# Designing a helical minibinder for a But2 C-terminal domain

The site on this target poses a problem of mixed chemistry. A proline and a pair of aromatic side chains lie among small polar residues and acidic groups, spread over strands and loops. A binder has to cover the nonpolar surface without stranding the polar groups around it. The target is a ubiquitin 3 binding protein But2 C-terminal domain-containing protein from Pleosporales, possibly just one domain of it, and the binder has 68 residues in three helices.

Target sequence: MQSLSGFLLGSATFFGFTFALPTSPLVTLDRRACSTVYPTSMIEVTPFYAGRTDRDFCVDSTKVRYAHFDIPSNAIGACQLEFIFPKGYSIGNVESSQLNVWKTDRPFDTINDTWSSSPQTTTHFGTVTLKSKPSEEARIIVNSGDCKSMRDFKFTIAENNRDATIAYEQQYPMTGPVAGMRIVHSC

Starting binder: SKEAEERILKKLRKKYPMDVPYYNRLRHMKHRGLPMTPEQLAAYYINAERAKAGLKEYKEALKELAKQ

Structure prediction before any mutation:
Amino acid sequence: MQSLSGFLLGSATFFGFTFALPTSPLVTLDRRACSTVYPTSMIEVTPFYAGRTDRDFCVDSTKVRYAHFDIPSNAIGACQLEFIFPKGYSIGNVESSQLNVWKTDRPFDTINDTWSSSPQTTTHFGTVTLKSKPSEEARIIVNSGDCKSMRDFKFTIAENNRDATIAYEQQYPMTGPVAGMRIVHSC
Amino acid sequence: SKEAEERILKKLRKKYPMDVPYYNRLRHMKHRGLPMTPEQLAAYYINAERAKAGLKEYKEALKELAKQ
């Protein structure tokens, strides 16, 4: 019966394409955009003072920086620490030195902590050179890790550059184009 | 030579004495825009000058240490 075989073939053919049931069963995953978080505090520390400075990132041989991030408890996947800079963004990097990034065991306490009694580094998380690009956005990846361990960081100048200074102004979402450190998660 | 760096800092802290926790509190108040008395504001600027001088000398001392 060509009509029956045609019906079954036609039905199977039509239902075959209809049975391509979820041609995109992970459509919700394809639509997911990564989320970002920015430091809730950045703290400048020297042998003579510690203080919160959320905009003026600066490190040198006598100056280190701590940053704290609040990562949502419902974050999925890995967390990635990176620096983002708009095209042509001004970055001071005397001697073209590198930035060392460390995880710490706790946030810096600007009231009670000092240069000598600071959070302990637990992991050397990465080393990067901060620079912008003249004609496009620069995205400088430090490293990725489990989001539960991606809350507290220390930033230091590379030891082989005694005259080096790395400085830039951190820009947060509410005031214009973002610039500086951020964590990307839930990709 | 972390021990050498600590010795340099000990010497500089004697040359530029300051109450670091108190100065940290003054810096916190300034950053937050909290009210400061004229005495607190004067102490802020005095300690800022001492910190600047001490840090300058520390950086110079580290450069000399690195030559050895």

All structures and binding outcomes here are computed predictions, not assay results.

In the starting model, the binder's helices gather around target P47, F48 and Y49, and helix 3 extends to target D60, S61, T62 and D163. Each trial makes replacements in the running best and is compared with it. Replacements carry forward only when they improve on it.

## Trial 1: L55W/K63R

In helix 3, binder L55 rests on target T46, P47 and F48, while binder K63 lies against target R162 and forms a salt bridge with D163. The predicted consequence of L55W/K63R is weakened binding, so the starting design stays.

The tryptophan leaves target P47, reaches Y49 and the target's own K63, and hydrogen-bonds to T62. The arginine keeps the bridge to D163. However, binder K59 loses its bridge to target D60, and binder M18 and H31 lose packing. The bulky ring may gain its contacts by displacing neighbors.

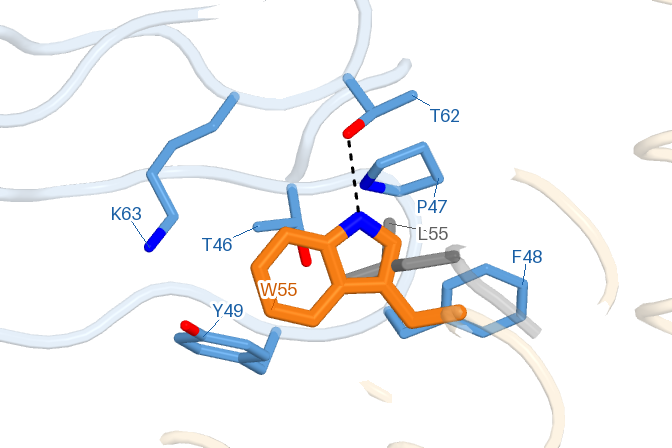
L55W among target T46, P47, F48, Y49, T62 and K63, with the old side chain gray, the new one orange and target residues blue. Throughout, dashed lines are the polar contacts of just the one model drawn; some don't hold up in repeat predictions, and the text doesn't count them.

## Trial 2: Y16L/L55Y

Binder Y16, in a loop, only grazes target F48, and L55 covers target T46, P47 and F48. Predicted affinity for Y16L/L55Y is severely compromised, and the pair is dropped.

Binder L16 has no lasting target contact. Binder Y55 hydrogen-bonds to target D60 but leaves both P47 and F48. Together with trial 1, this suggests that a large ring fits position 55 less well than leucine, though neither ring is tested alone.

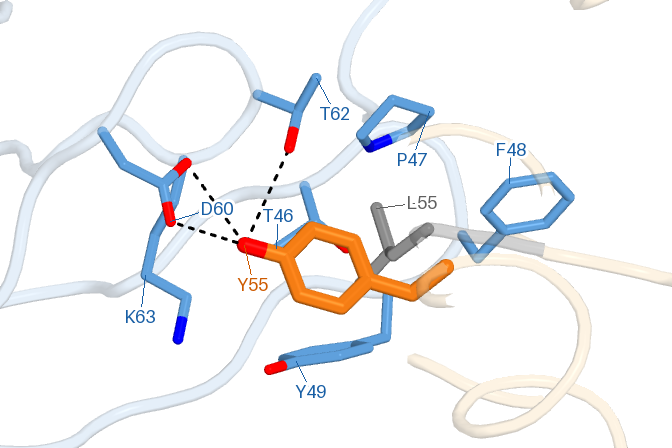
L55Y with target T46, P47, F48, D60 and T62.

## Trial 3: L9A/V20L/R27K/K63Y

Binder L9, in helix 1, sits on target P47. In helix 2, V20 meets target F48 and R27 meets Y49, while binder K63 pairs with target D163. In this model, L9A/V20L/R27K/K63Y appears to leave the binder much worse at binding, and the set is discarded.

Binder L20 adds target Y49 and T114, and binder K27 adds target G51. Yet the alanine hardly reaches P47, and the tyrosine makes no stable contact. Lost nonpolar cover and a lost charge pair plausibly outweigh the additions.

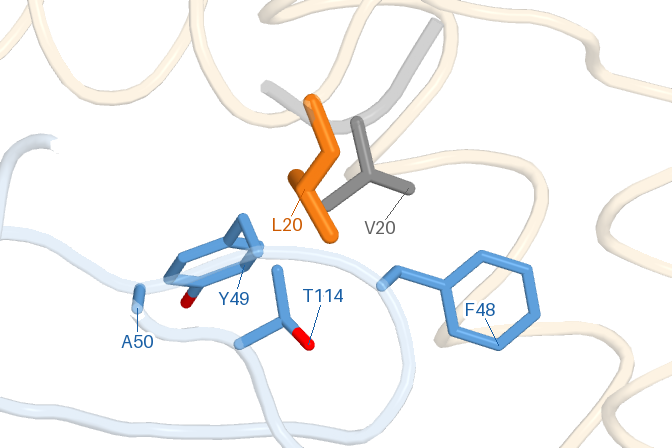
V20L with target F48, Y49, A50 and T114.

## Trial 4: R32N/Y58F

Binder R32, in helix 2, has no persistent target contact. Binder Y58, in helix 3, lies against target P47 and T62. Adding R32N/Y58F should make predicted binding tighter, and this variant becomes the running best.

Binder F58 keeps the same partners and N32 stays off the target, so the contacts do little to explain the gain. Removing the hydroxyl could make the ring cheaper to bury, or removing the arginine could ease repulsion from target R52.

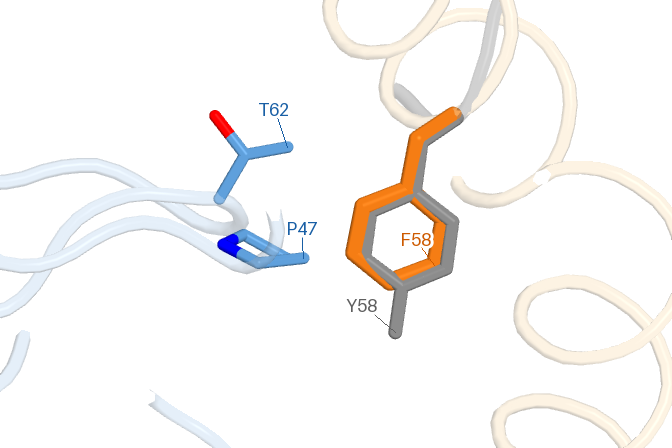
Y58F with target P47 and T62.

## Trial 5: R13L/P21K/H31R/R50K

At this stage, binder R13 in helix 1 hydrogen-bonds to target S116, and P21 in helix 2 brushes target I111 and T114. Binder H31 and R50 have no steady partners. The R13L/P21K/H31R/R50K variant probably binds more strongly, by prediction, and all four replacements carry forward.

Binder L13 settles on target F48. Binder K21 lies along target N112 and T114 and hydrogen-bonds to the N112 backbone. Binder R31 skims target R52 and T53, K50 remains free, and R27 gains a salt bridge to target E44. Better coverage of F48 and the nearby loop may help, but the credit belongs to the set.

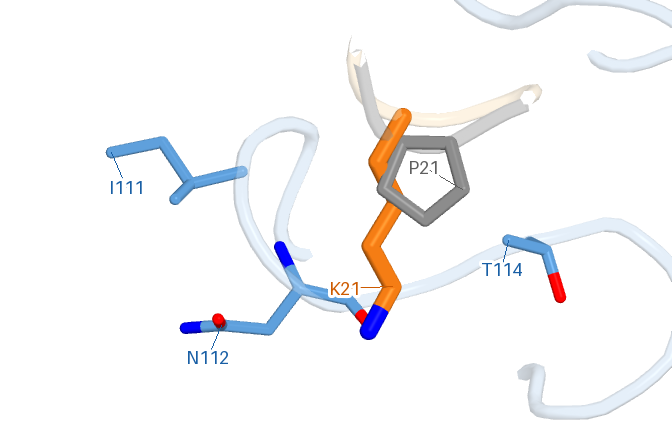
P21K with target I111, N112 and T114.

## Trial 6: R27L/L62E

Binder R27 bridges to target E44 and rests on Y49, while L62 in helix 3 touches target S61. The modelled consequence of R27L/L62E is roughly preserved binding, and the running best stands.

Binder L27 keeps Y49 without the bridge, and E62 makes only glancing contact with target S61 and R162. Elsewhere, binder E6 gains a hydrogen bond to target S116 and binder L9 reaches target F48. Either the bridge matters little or these gains offset it.

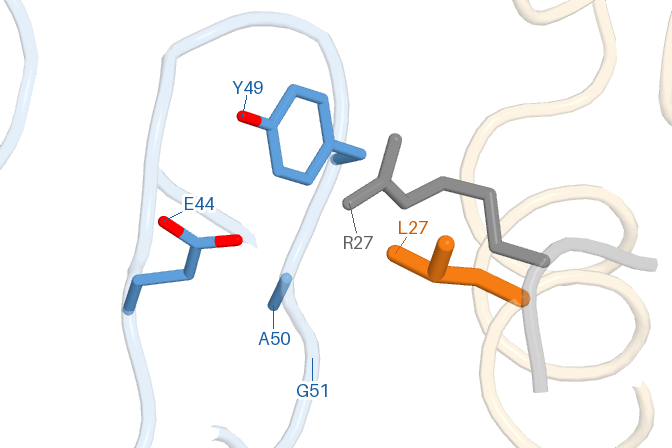
R27L with target E44, Y49, A50 and G51.

## Trial 7: K21M/L62S

Binder K21 packs against target N112 and T114, with a backbone hydrogen bond to N112, and L62 touches target S61. Computed affinity for K21M/L62S is essentially unaltered, so the pair is not kept.

The methionine retains the packing without the hydrogen bond, which suggests that lysine's long carbon chain does much of its work here. Binder S62 leaves target S61 and R27 loses target E44, while binder E6 and L9 gain the same contacts as in trial 6.

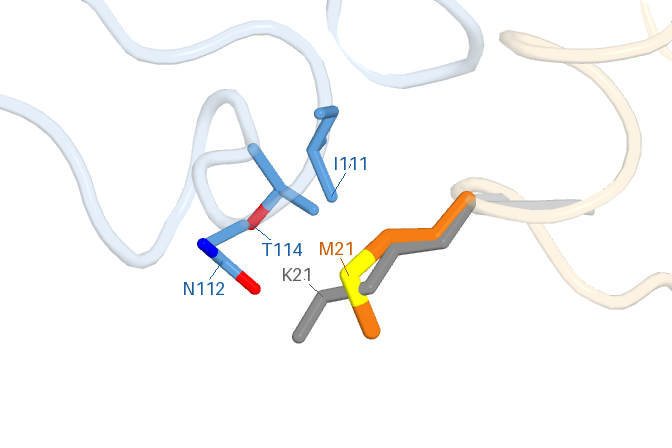
K21M with target I111, N112 and T114.

## Trial 8: E5H/V20A/R27K/K59V

Binder E5, in helix 1, has no regular partner. V20 covers target F48, R27 meets target E44 and Y49, and K59 in helix 3 bridges to target D60 while lying on T62. The model appears to leave E5H/V20A/R27K/K59V far worse at binding, and the set is rejected.

Binder H5 hydrogen-bonds to target N161, but A20 scarcely reaches target F48, both salt bridges vanish, and binder N24 slips off target Y49. Shortening positions 20 and 59 probably loosens helices 2 and 3 together.

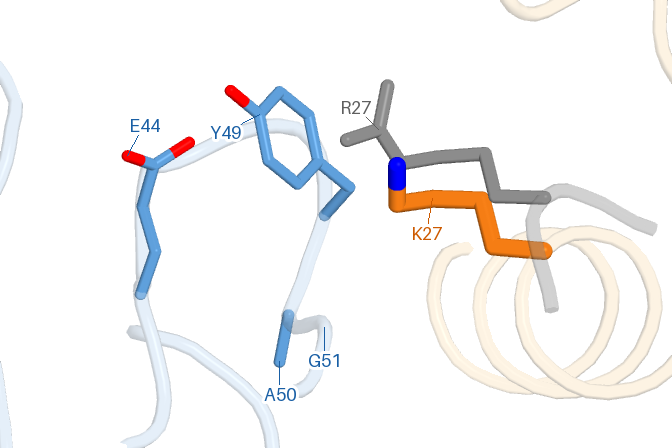
R27K with target E44, Y49, A50 and G51.

## Trial 9: L9K/M18K/Y23K/R27I

Binder L9 contacts target P47, and M18 in the loop contacts F48. Binder Y23 and R27, in helix 2, lie on target Y49, with R27 also bridging to E44. Adding L9K/M18K/Y23K/R27I is expected to make binding much weaker, so nothing carries forward.

No reliable bound arrangement emerges, leaving no contacts to read. The lysines would put charges against the target's nonpolar rings, where shedding water is likely to be costly.

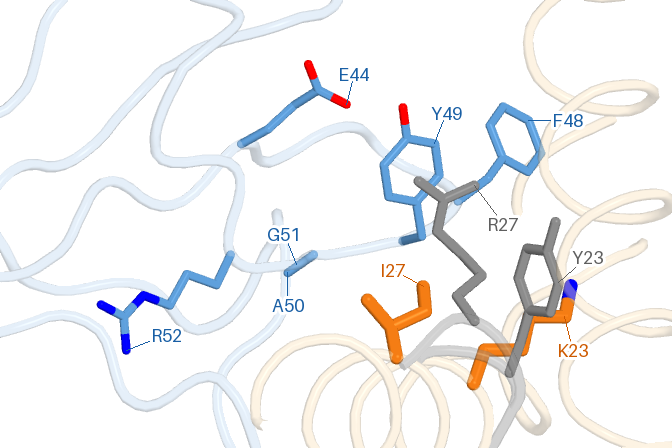
R27I and Y23K with target E44, F48, Y49 and R52.

## Trial 10: E5K/Y23D

Binder E5 is still unengaged, and Y23 lies against target Y49. The E5K/Y23D variant is predicted to bind far less strongly and is set aside.

Binder K5 also stays off the target, while D23 only brushes target F48 and Y49. Binder K21, N24 and R27 lose interactions too. A short, charged aspartate is a poor substitute for an aromatic face, making position 23 the likelier cause.

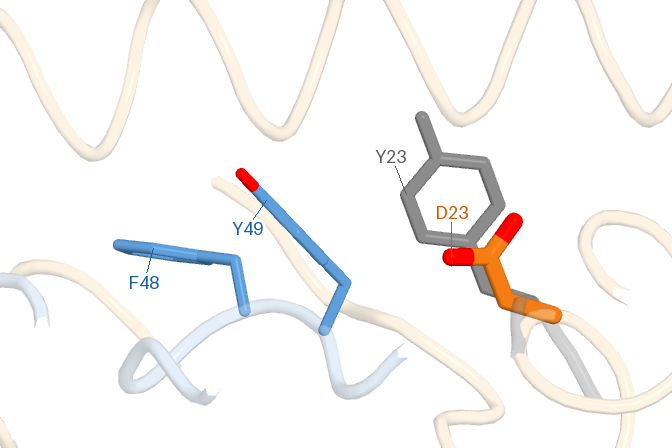
Y23D with target F48 and Y49.

## Trial 11: N24L/F58S

Binder N24, in helix 2, nestles against target Y49 and A50 and hydrogen-bonds to the A50 backbone. Binder F58 covers target P47 and T62. The computed consequence of N24L/F58S is greatly weakened binding, and the running best holds.

The complex cannot be placed with confidence. Leucine cannot supply the side-chain hydrogen bond, and serine would leave a gap over P47. Either could account for the result.

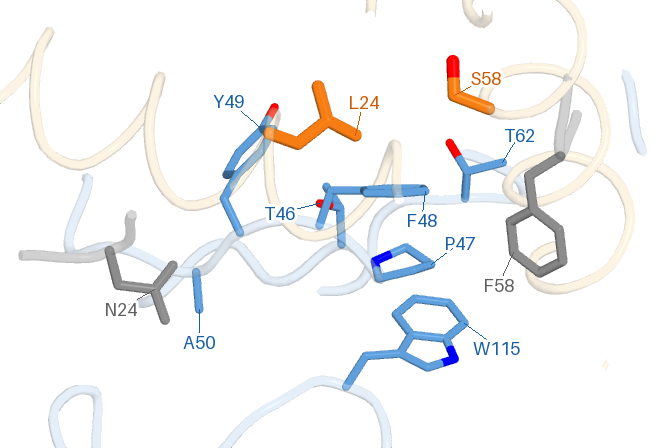
N24L and F58S laid onto the earlier design's pose, with target P47, Y49, A50 and T62.

## Trial 12: N24K/L62D

Binder N24 engages target Y49 and the A50 backbone, and L62 touches target S61. Modelled affinity for N24K/L62D is heavily compromised, so the pair is dropped.

Again the binding geometry is unresolved. Variants with glutamate or serine at position 62 hold their ground, so suspicion falls mainly on position 24. Lysine may be too long and too charged for the space that asparagine fills.

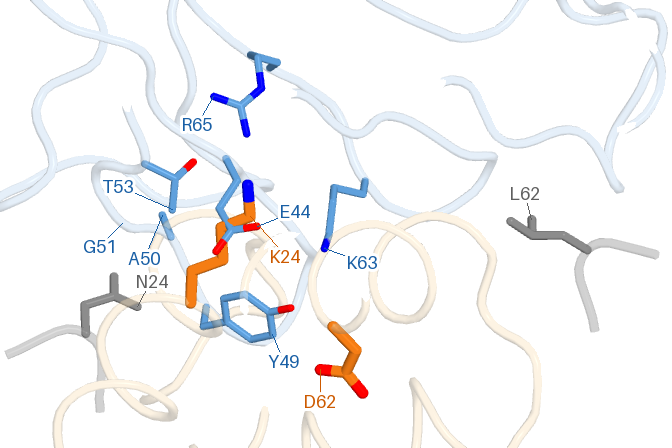
N24K and L62D laid onto the earlier design's pose, with target E44, Y49, A50 and K63.

## Trial 13: L9G/N24Y/R27M/F58Y

Binder L9 and F58 share target P47. Binder N24 and R27 share target Y49, and also reach A50 and E44, respectively. In this model, L9G/N24Y/R27M/F58Y appears to leave binding far worse, and the set is discarded.

There is no trustworthy pose to inspect. Glycine removes a side chain from P47 and tends to destabilize helices, while tyrosine at position 24 may crowd the target backbone. These effects cannot be separated.

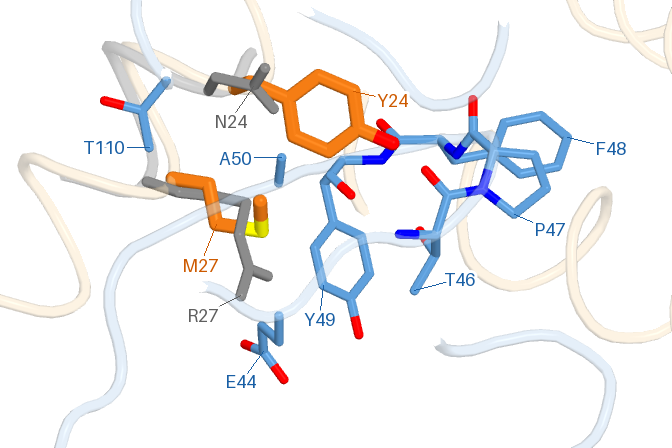
N24Y and R27M laid onto the earlier design's pose, with target E44, F48, Y49 and A50.

## Trial 14: L13I/L62T

Binder L13 rests on target F48, and L62 on target S61. Adding L13I/L62T is predicted to make binding weaker, so both leucines stay.

Binder I13 loses steady contact, and T62 only skims target S61 and R162. Both new side chains branch close to the backbone, which may shorten their reach and suit the helices less well.

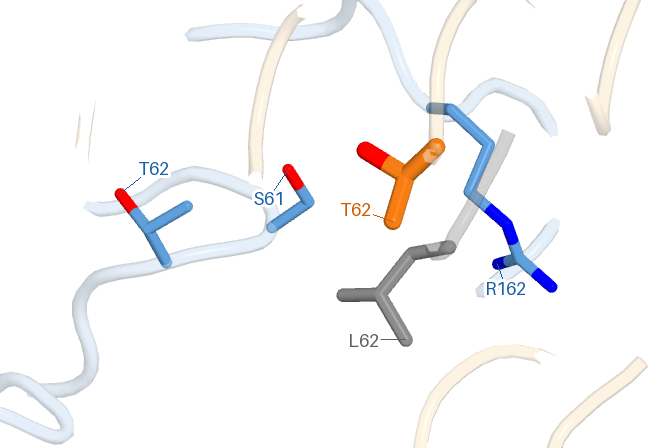
L62T with target S61, T62 and R162.

## Trial 15: L9F/R27L

Binder L9 touches target P47, while R27 lies on target Y49 and bridges to E44. The L9F/R27L variant probably binds more strongly in the model and becomes the running best.

Binder F9 spans target P47, F48 and W115. Binder E5 and E6 now also lie against W115, and E6 hydrogen-bonds to target S116. Binder L27 keeps Y49, although L13 and A51 leave target F48. Since R27L is part of a neutral pair in trial 6, the phenylalanine is the likelier source of the gain, perhaps by drawing helix 1 onto a wider aromatic surface. It is not tested alone.

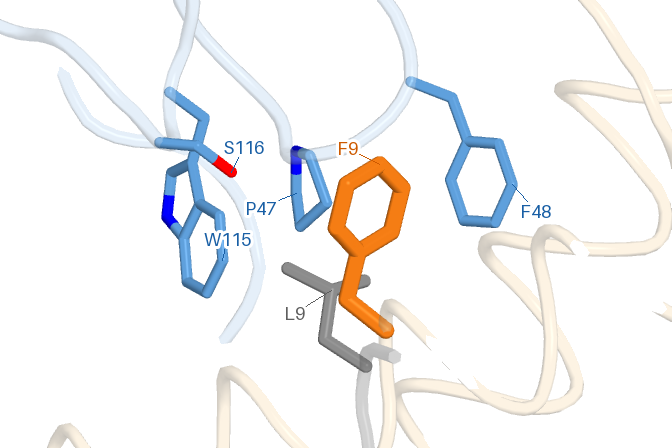
L9F with target P47, F48, W115 and S116.

## Trial 16: E5Q/L12V

In helix 1, binder E5 now rests on target W115 and L12 on target F48. The predicted consequence of E5Q/L12V is weakened binding, and the pair is not kept.

Both new residues retain their partners, so the contacts do not explain the decline. Valine's smaller size and lower helix preference are possible causes.

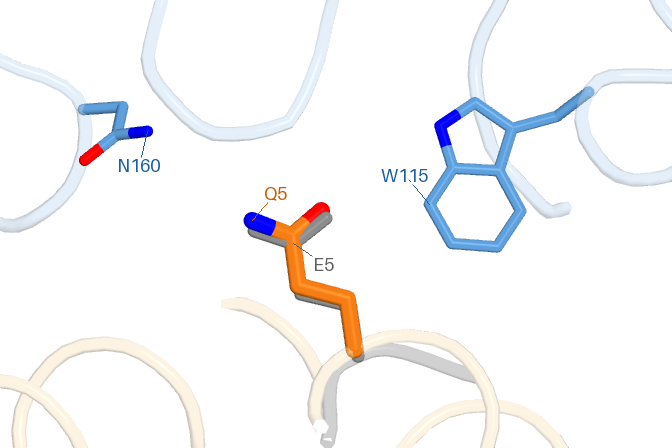
E5Q with target W115 and N160.

## The final design

The best design overall comes from trial 15 and carries L9F/R13L/P21K/R27L/H31R/R32N/R50K/Y58F. It is predicted to bind far better than the start, with a confidently modelled interface in which binder R31 supplies the salt bridge to target E44.

Final binder: SKEAEERIFKKLLKKYPMDVKYYNRLLHMKRNGLPMTPEQLAAYYINAEKAKAGLKEFKEALKELAKQ

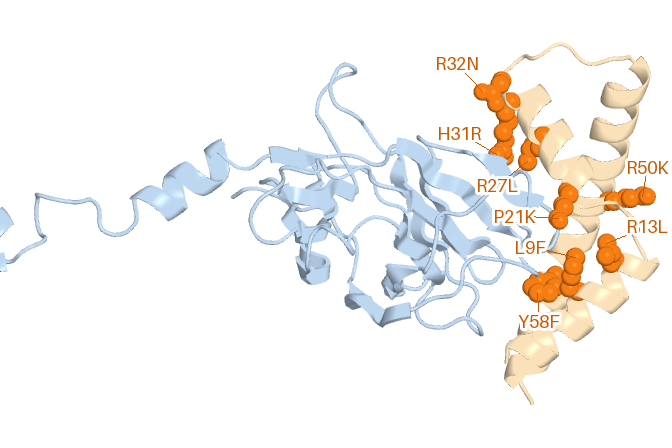
The whole final complex, with the target pale blue, the binder pale orange and side chains that differ from the start as orange spheres.

## What this target wants

The predictions favor close nonpolar cover of target P47, F48, Y49 and W115. On the binder, that means phenylalanine at positions 9 and 58, leucine at 12 and 55, valine at 20 and tyrosine at 23. Asparagine at 24 appears to anchor helix 2 to the target's A50 backbone, since every variant replacing it loses a reliable pose, though always alongside other replacements.

Around this core, the favored design pairs binder R31, K59 and K63 with target E44, D60 and D163. Position 21 seems to accept a long lysine or methionine, 27 accepts leucine or arginine, and 62 tolerates some polar residues.

The predictions disfavor variants that put charge at 9 or 23, shrink 9, 20 or 58, place a large ring at 55, or remove the positive charge at 59 or 63. Added contacts repeatedly accompany weaker predicted binding, so a new contact is worth pursuing mainly when the core packing survives it.